# Shaping a nanobody against a DUF2019 domain-containing protein

The target is a DUF2019 domain-containing protein from Micrococcaceae.

Target sequence: MTLNTEEIRERYRKLALEWDASKDDPKKANRAFKKHHSFYKEIRNLESGRIAIELLREDPAPVVRLLAATHCLPFDPGPSEKVLTELEGGVGTYAVDAKYTLINFRSGTLNLDW

Starting nanobody, numbered sequentially rather than by an antibody scheme: QVQLQESGGGLVQPGGSLRLSCAASGSLSYLVEMGWYRQTPGNQRELVATITFMGQTRYADSLKGRFTISRENAENTVYLQMNSLKPEDTAIYYCKYVQEVGDGDLETYWGQGTQVTVSS

Structure prediction before any mutation:
Amino acid sequence: MTLNTEEIRERYRKLALEWDASKDDPKKANRAFKKHHSFYKEIRNLESGRIAIELLREDPAPVVRLLAATHCLPFDPGPSEKVLTELEGGVGTYAVDAKYTLINFRSGTLNLDW
Amino acid sequence: QVQLQESGGGLVQPGGSLRLSCAASGSLSYLVEMGWYRQTPGNQRELVATITFMGQTRYADSLKGRFTISRENAENTVYLQMNSLKPEDTAIYYCKYVQEVGDGDLETYWGQGTQVTVSS
């Protein structure tokens, strides 16, 4: 069954939040992150998937914005770099991940195919 | 309290390989990054490689292509694969562990260091 844009948004967001909620359990966090990444790879070549992720760059949850902006860098870099720059200006974990994502994107070493 | 257990150092001939490992245990919180730094006598510690929770890696420019960092989340363990070793790589290699604690504050922990010696 092919998911529509809203179903993709909801599932992408849910998996991102499950990862974020697993922060004190490294095994659970790794499994959740791998699930999210696998789903991203499944839908990233669909027009509905790209639209869904683009919309999620404005989500109220920082973890969702971080992942969505990272995943949109290959096809919509301007707005995505803006989101990551704003996250980099904050504090804590997402600021560090946003910083390294931008560095790797700008140097041509960002790998999303793993 | 976080404890870091480093292993895998030693003596190797030029051109050889070593694999360092570092396991974190204790009162673990949200992982931000793990990595490896190295230090020679009379110098400050310098970056070798880091890896974030999301798997984003960063390497010192001079080491790119010879060293590979990877992470095993199930055991909070980071590895450094060092290939094509040169005498210039002789140093004490330190594991770095960074975690987030409440309110977004970061805590940094260092291992005791493991000696890598590359000599003909």
């Amino acid at each position: 069954m092919t998911l529509n844009t809203e179903e993709i948004r909801e599932r992408y967001r849910k998996l991102a939040l499950e990862w974020d909620a697993s922060k004190d359990d490294p095994k659970k966090a790794n499994r959740a992150f791998k699930k999210h990444h696998s789903f991203y790879k499944e839908i990233r070549n669909l027009e509905s998937g790209r639209i869904a992720i683009e919309l999620l760059r404005e989500d109220p949850a920082p973890v969702v914005r971080l992942l969505a902006a990272t995943h949109c860098l290959p096809f919509d870099p301007g707005p995505s770099e803006k989101v990551l720059t704003e996250l980099e200006g904050g504090v804590g974990t997402y600021a560090v991940d946003a910083k390294y994502t931008l560095i790797n994107f700008r140097s041509g070493t960002l790998n999303l195919d793993w | 309290q976080v404890q870091l257990q480093e292993s895998g150092g030693g003596l190797v001939q030029p051109g050889g390989s070593l694999r360092l490992s570092c396991a974190a245990s204790g009162s673990l919180s949200y992982l931000v990054e793990m990595g490896w730094y190295r230090q020679t006598p009379g110098n400050q510690r310098e970056l070798v490689a880091t890896i974030t929770f999301m798997g984003q890696t960063r390497y010192a420019d001079s080491l790119k292509g010879r060293f590979t960092i990877s992470r095993e989340n199930a055991e909070n363990t980071v590895y450094l694969q060092m290939n094509s070793l040169k005498p210039e790589d002789t140093a004490i290699y330190y594991c770095k562990y960074v975690q987030e604690v409440g309110d977004g504050d970061l805590e940094t922990y260092w291992g005791q260091g493991t000696q890598v010696t590359v000599s003909s």

Nothing here is measured: every structure and every effect on binding is a computed prediction.

## Around the target's Thr93 and Tyr100

The first trial pairs E33L in CDR1 with E100H in CDR3, and predicted binding gets worse. In the starting design, binder Glu33 hydrogen-bonds to target Tyr100, and binder Glu100 to target Thr93. Removing these carboxylates may cost polar anchors, but the variant cannot be placed reliably. The starting design remains the incumbent, the best so far.

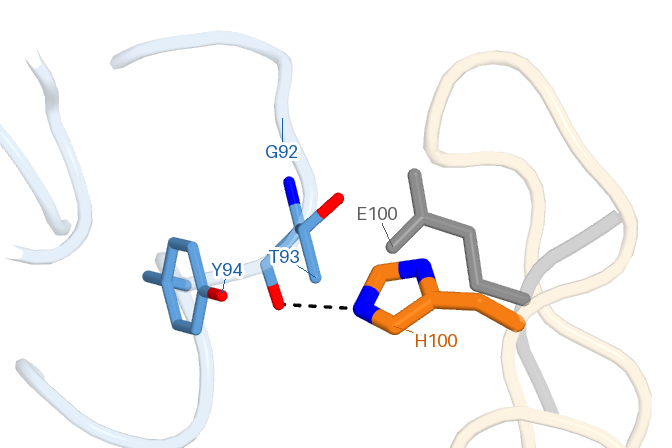
E100H beside target Gly92, Thr93 and Tyr94, with the old side chain gray, the new one orange and target residues blue. Only one of the repeated predictions is pictured each time, with dashes for its possible hydrogen bonds; the description keeps to bonds found in a majority of the models.

Should CDR2 carry T52S, M54F and Q56T, predicted affinity falls sharply. In the incumbent, Thr52 hydrogen-bonds to target Asp97 and Gln56 to target Asn104, while Met54 nestles among target Trp19, Phe33, Leu66 and Asp97. A rigid ring may not fit where flexible methionine does, but the variant's pose is uncertain and no single swap can be blamed.

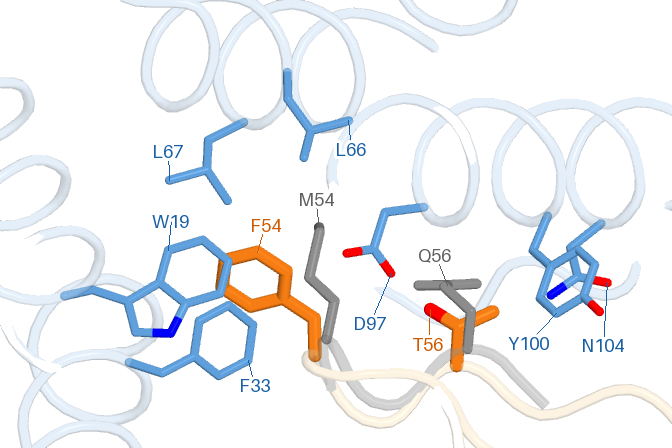
M54F and Q56T laid onto the incumbent's pose, near target Trp19, Phe33, Leu66 and Asn104.

Consider E100Y alone: computed binding stays put. The binder's new tyrosine rests against target Lys23 and Thr93, giving up glutamate's hydrogen bonds to Thr93. Packing appears to compensate for polar bonding, and the swap is not kept.

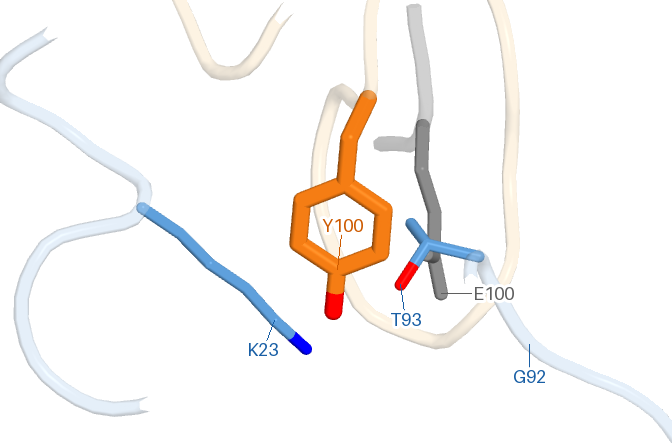
E100Y beside target Lys23, Gly92 and Thr93.

When it comes to T50F in CDR2, predicted binding gets better. Binder Thr50 hardly reaches target Tyr100, whereas phenylalanine lies against it. Contact between the rings plausibly outweighs the loss of binder Glu33's hydrogen bond to that tyrosine, and binder Arg71 also gains a bond to target Asn30. This variant becomes the incumbent.

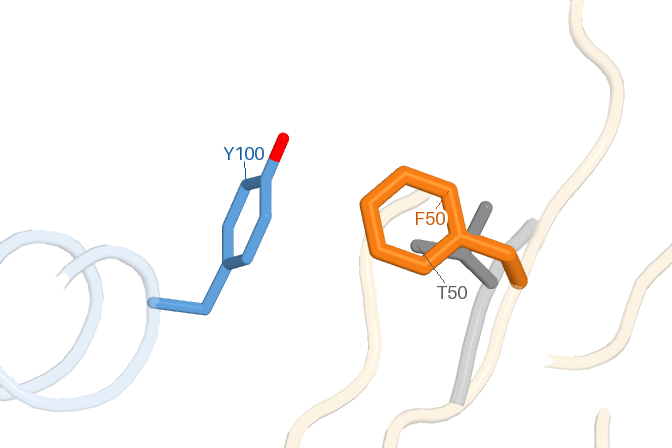
T50F beside target Tyr100.

## CDR1 and its neighbouring loops

Should CDR1 carry Y30T, expected affinity rises. The incumbent's Tyr30 spreads across target Trp19, Lys23, Thr93 and Tyr94. Threonine covers less, but still touches Lys23 and Thr93 and hydrogen-bonds to the target's Lys23 backbone and Asp24. A hydroxyl on a short side chain seems to suit this target loop, and the swap is kept.

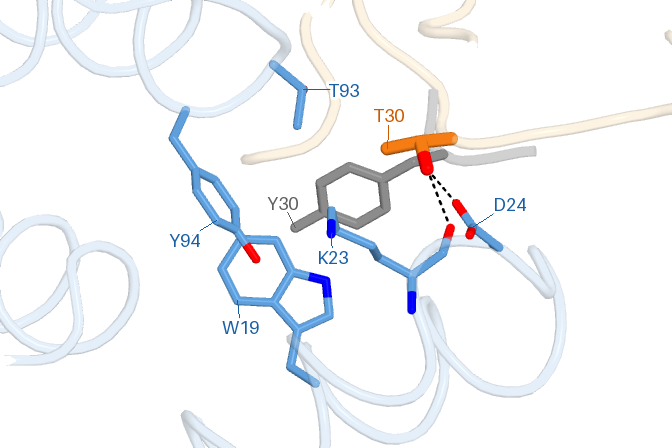
Y30T among target Trp19, Lys23, Asp24, Thr93 and Tyr94.

Take E33L, M54W and Q56L together: predicted binding goes far down. Binder Glu33 now only grazes the target, but Met54 fills the hydrophobic pocket by target Trp19, and binder Gln56 bonds to target Asn104. Tryptophan may be too bulky, and leucine cannot make that bond. With no trustworthy pose, the causes stay entangled.

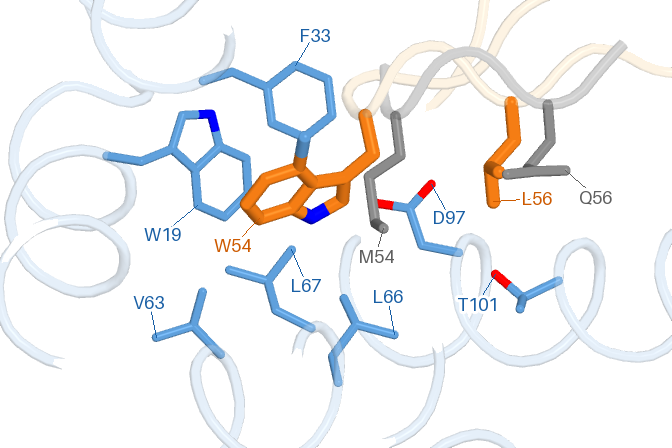
M54W and Q56L near target Trp19, Phe33, Leu66, Asp97 and Thr101.

With F50V, modelled binding gets worse. Valine still touches target Tyr100, but presumably covers less of its ring than phenylalanine does. Nearby, binder Gln56 loses contact with that tyrosine, and binder Arg58 its hydrogen bond to target Asn104. The incumbent keeps Phe50.

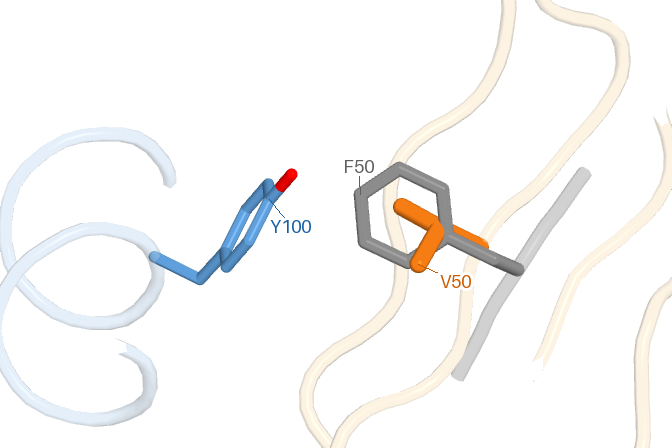
F50V beside target Tyr100.

Should the binder carry L28I in CDR1 and L106F in CDR3, predicted affinity rises. Isoleucine meets target Pro26 just as leucine does. Binder Leu106 has no lasting partner, whereas phenylalanine reaches target Gly92 and Val96, where glycine's lack of a side chain may let a ring lie close. That is the likelier source of the gain, though the trial does not isolate it. Both swaps join the incumbent.

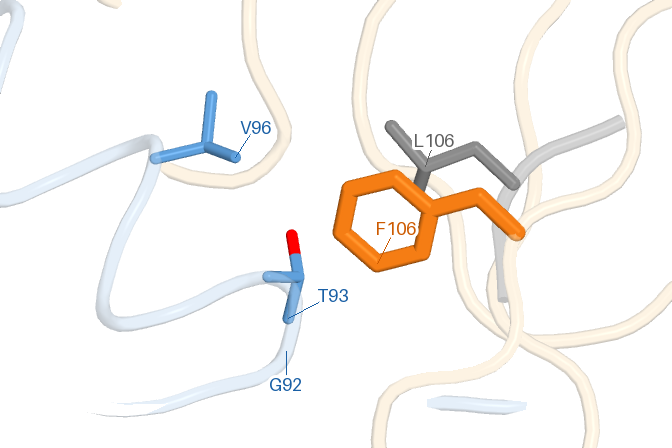
L106F beside target Gly92, Thr93 and Val96.

## The target's Asp97 helix and Lys23 loop

Consider I28Y, Q56N and R58N: computed binding goes up. Binder Gln56 hydrogen-bonds to target Asn104, while the shorter asparagine bonds to Asp97 and Thr101 and still lies along that helix. The other swaps shed contacts: binder Tyr28 only brushes target Pro26, and binder Asn58 keeps target Tyr100 but releases Ile103 and Asn104. The repositioned amide may explain the gain, but credit belongs to the set, and all three are carried forward.

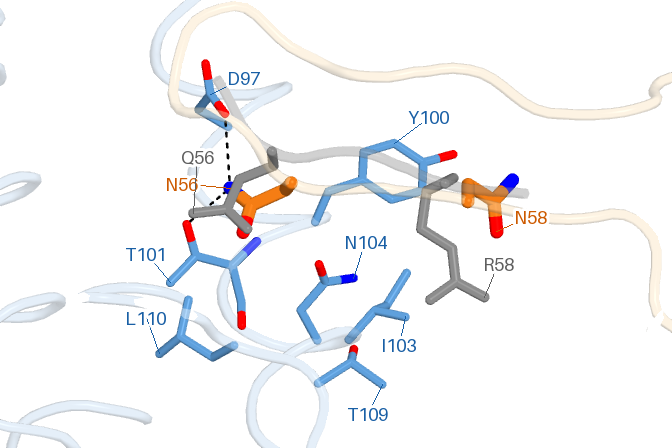
Q56N and R58N near target Asp97, Tyr100, Thr101, Ile103 and Asn104.

When it comes to T52E with M54H, predicted binding gets much worse. Binder Thr52 and Met54 both contact target Asp97. Glutamate would bring a like charge toward that aspartate, and histidine would put a polar ring in methionine's hydrophobic pocket. Either could be harmful, but no dependable pose is available to tell.

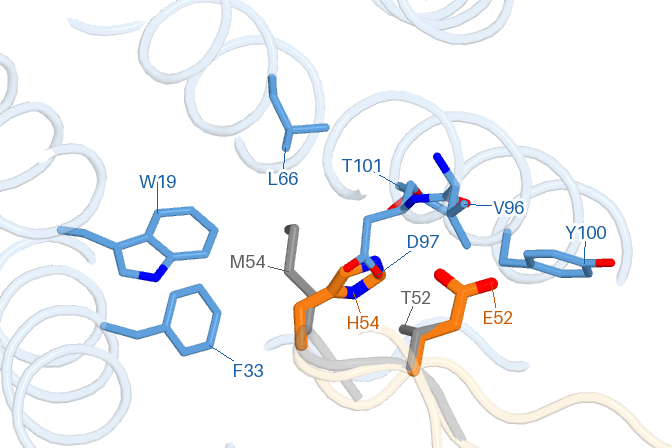
T52E and M54H laid onto the incumbent's pose, near target Trp19, Phe33, Asp97 and Tyr100.

Should the binder carry T30V, expected affinity falls. Valine has nearly threonine's shape, with a methyl replacing the hydroxyl. It touches target Lys23 and Thr93, but hydrogen bonding to the Lys23 backbone disappears. This suggests that small size is not enough, and the incumbent retains Thr30.

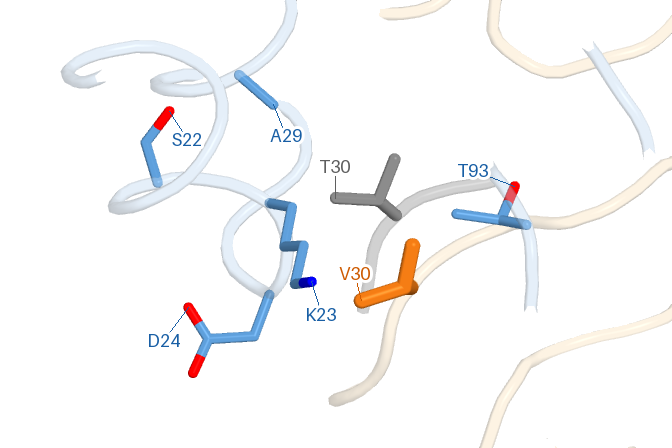
T30V near target Ser22, Lys23, Asp24 and Thr93.

Take Y28R with S29N in CDR1: predicted binding stays put. Old and new residues alike only skim the target between Lys23 and Pro26. Even arginine finds no firm partner in target Asp24 or Asp25, so these positions appear peripheral. The incumbent stands.

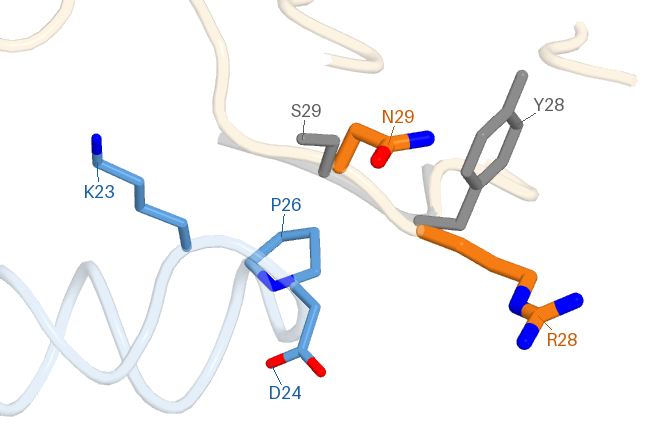
Y28R and S29N beside target Lys23, Asp24 and Pro26.

## Along the target from Val91 to Leu110

With F50E and F106T, modelled binding gets much worse. Glutamate still touches target Tyr100 and even hydrogen-bonds to it, while threonine loses phenylalanine's hold on target Gly92 and Val96. Binder Met54 and Asn56 also lose their bonds to target Asp97. A new polar contact apparently cannot repay the removal of both rings.

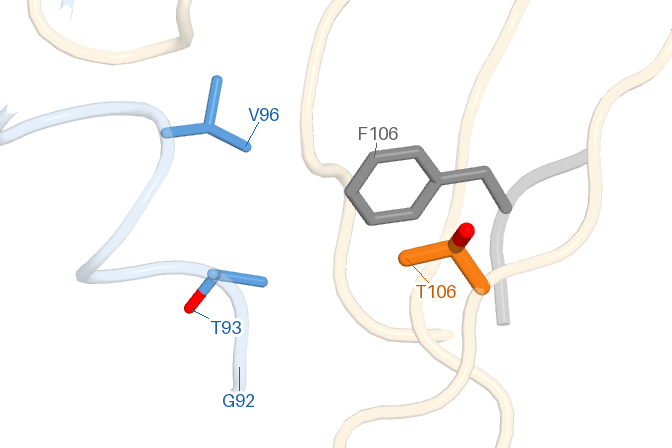
F106T beside target Gly92, Thr93 and Val96.

Should the binder carry F50N and, in CDR3, G104F, predicted affinity falls steeply. The new phenylalanine settles against target Val91, which glycine scarcely reaches. However, asparagine all but loses target Tyr100, and binder Phe106 leaves target Val96. Losing the ring at position 50 is a likely cost, although added bulk may also disturb CDR3.

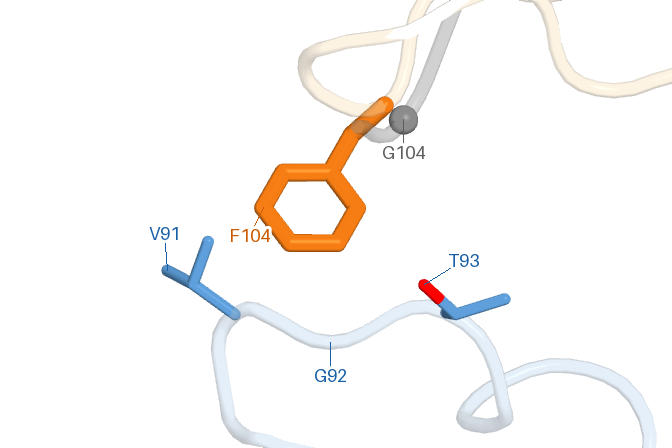
G104F beside target Val91, Gly92 and Thr93.

Consider N56M: computed binding stays about level. Methionine gives up the hydrogen bonds to target Asp97 and Thr101, keeps the packing along that helix and extends to target Leu110. Extra nonpolar contact seems to balance the loss, and the incumbent keeps Asn56.

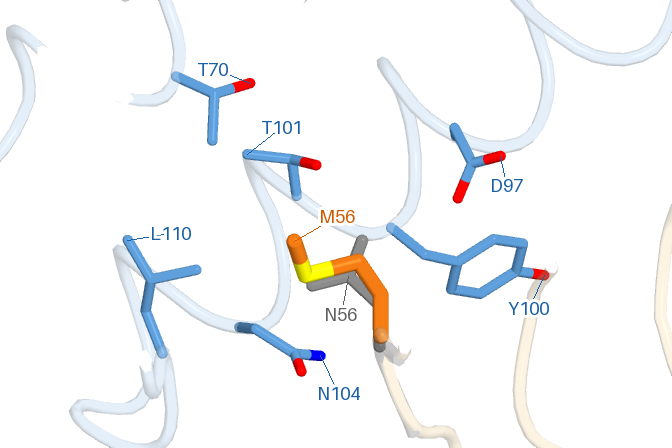
N56M among target Asp97, Tyr100, Thr101, Asn104 and Leu110.

When it comes to V32N in CDR1, predicted binding gets much worse. Binder Val32 sits against target Val96, whereas polar asparagine makes no stable contact. Binder Met54 and Asn56 also lose their hydrogen bonds to target Asp97, which suggests that this small hydrophobic contact helps seat CDR2.

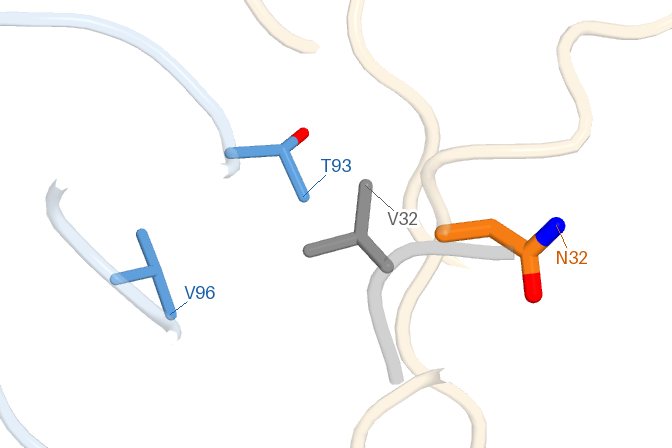
V32N beside target Thr93 and Val96.

Should the binder carry N56L, expected affinity falls sharply. Leucine cannot make asparagine's hydrogen bonds to target Asp97 and Thr101, but neither can the tolerated methionine. Its bulky fork may fit the helix less well than a flat amide or flexible chain. The pose is too uncertain for contacts to settle the question.

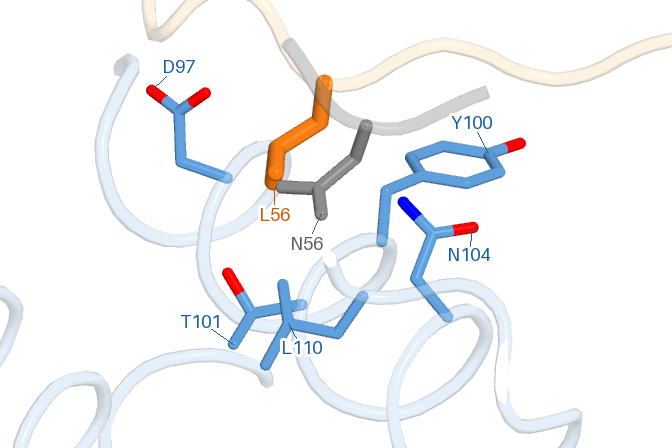
N56L near target Asp97, Tyr100, Thr101, Asn104 and Leu110.

Take T52S, G104D and F106N together: predicted binding goes far down. Serine keeps the hydrogen bond to target Asp97 but, lacking threonine's methyl, loses target Tyr100. Aspartate, like glycine, only grazes target Val91, and asparagine gives up the ring's contacts with target Gly92 and Val96. Binder Phe53 also slips from target Asn30 and Phe33. Lost packing probably accumulates, and the incumbent stands.

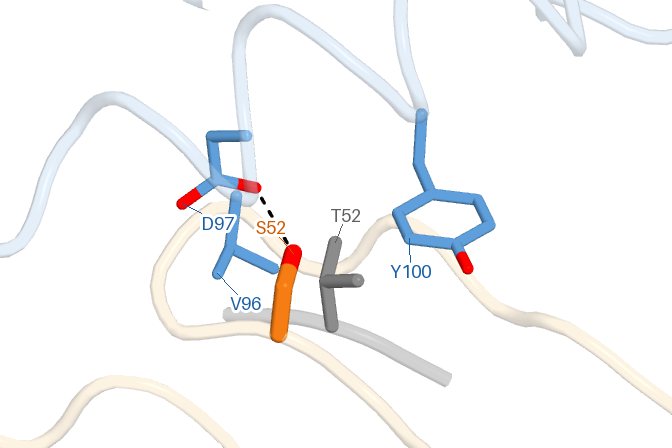
T52S beside target Val96, Asp97 and Tyr100.

## The whole interface

The best design carries L28Y, Y30T, T50F, Q56N, R58N and L106F. It is predicted to bind far better than the starting nanobody, with a confidently modelled interface.

Final sequence: QVQLQESGGGLVQPGGSLRLSCAASGSYSTLVEMGWYRQTPGNQRELVAFITFMGNTNYADSLKGRFTISRENAENTVYLQMNSLKPEDTAIYYCKYVQEVGDGDFETYWGQGTQVTVSS

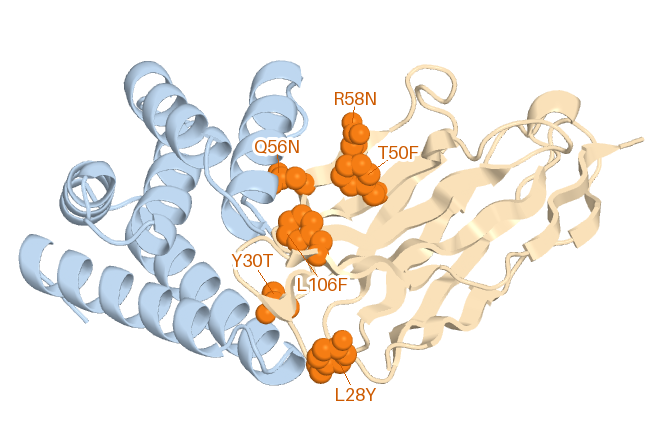
The final complex, with the target pale blue, the binder pale orange and side chains that differ from the start as orange spheres.

The predictions favor an interface centred on CDR2. It offers aromatic Phe50 to target Tyr100, and Phe53 and flexible Met54 to the hydrophobic patch around target Trp19 and Phe33. Binder Thr52 and Asn56 supply short, neutral hydrogen-bond partners for target Asp97, although methionine serves about as well at 56.

Around this core, they favor a small hydroxyl-bearing residue at binder position 30 for the target's Lys23 backbone, a hydrophobic valine at 32 for target Val96, and probably a ring at 106 over target Gly92 and Val96. Binder positions 28, 29 and 100 appear more forgiving.

The clearest choices to avoid in the binder are valine at 30, asparagine at 32, a small side chain at 50 and leucine at 56. Rings at 54, a negative charge at 52 and small polar residues at 106 also look unfavorable, though that evidence comes only from combined swaps.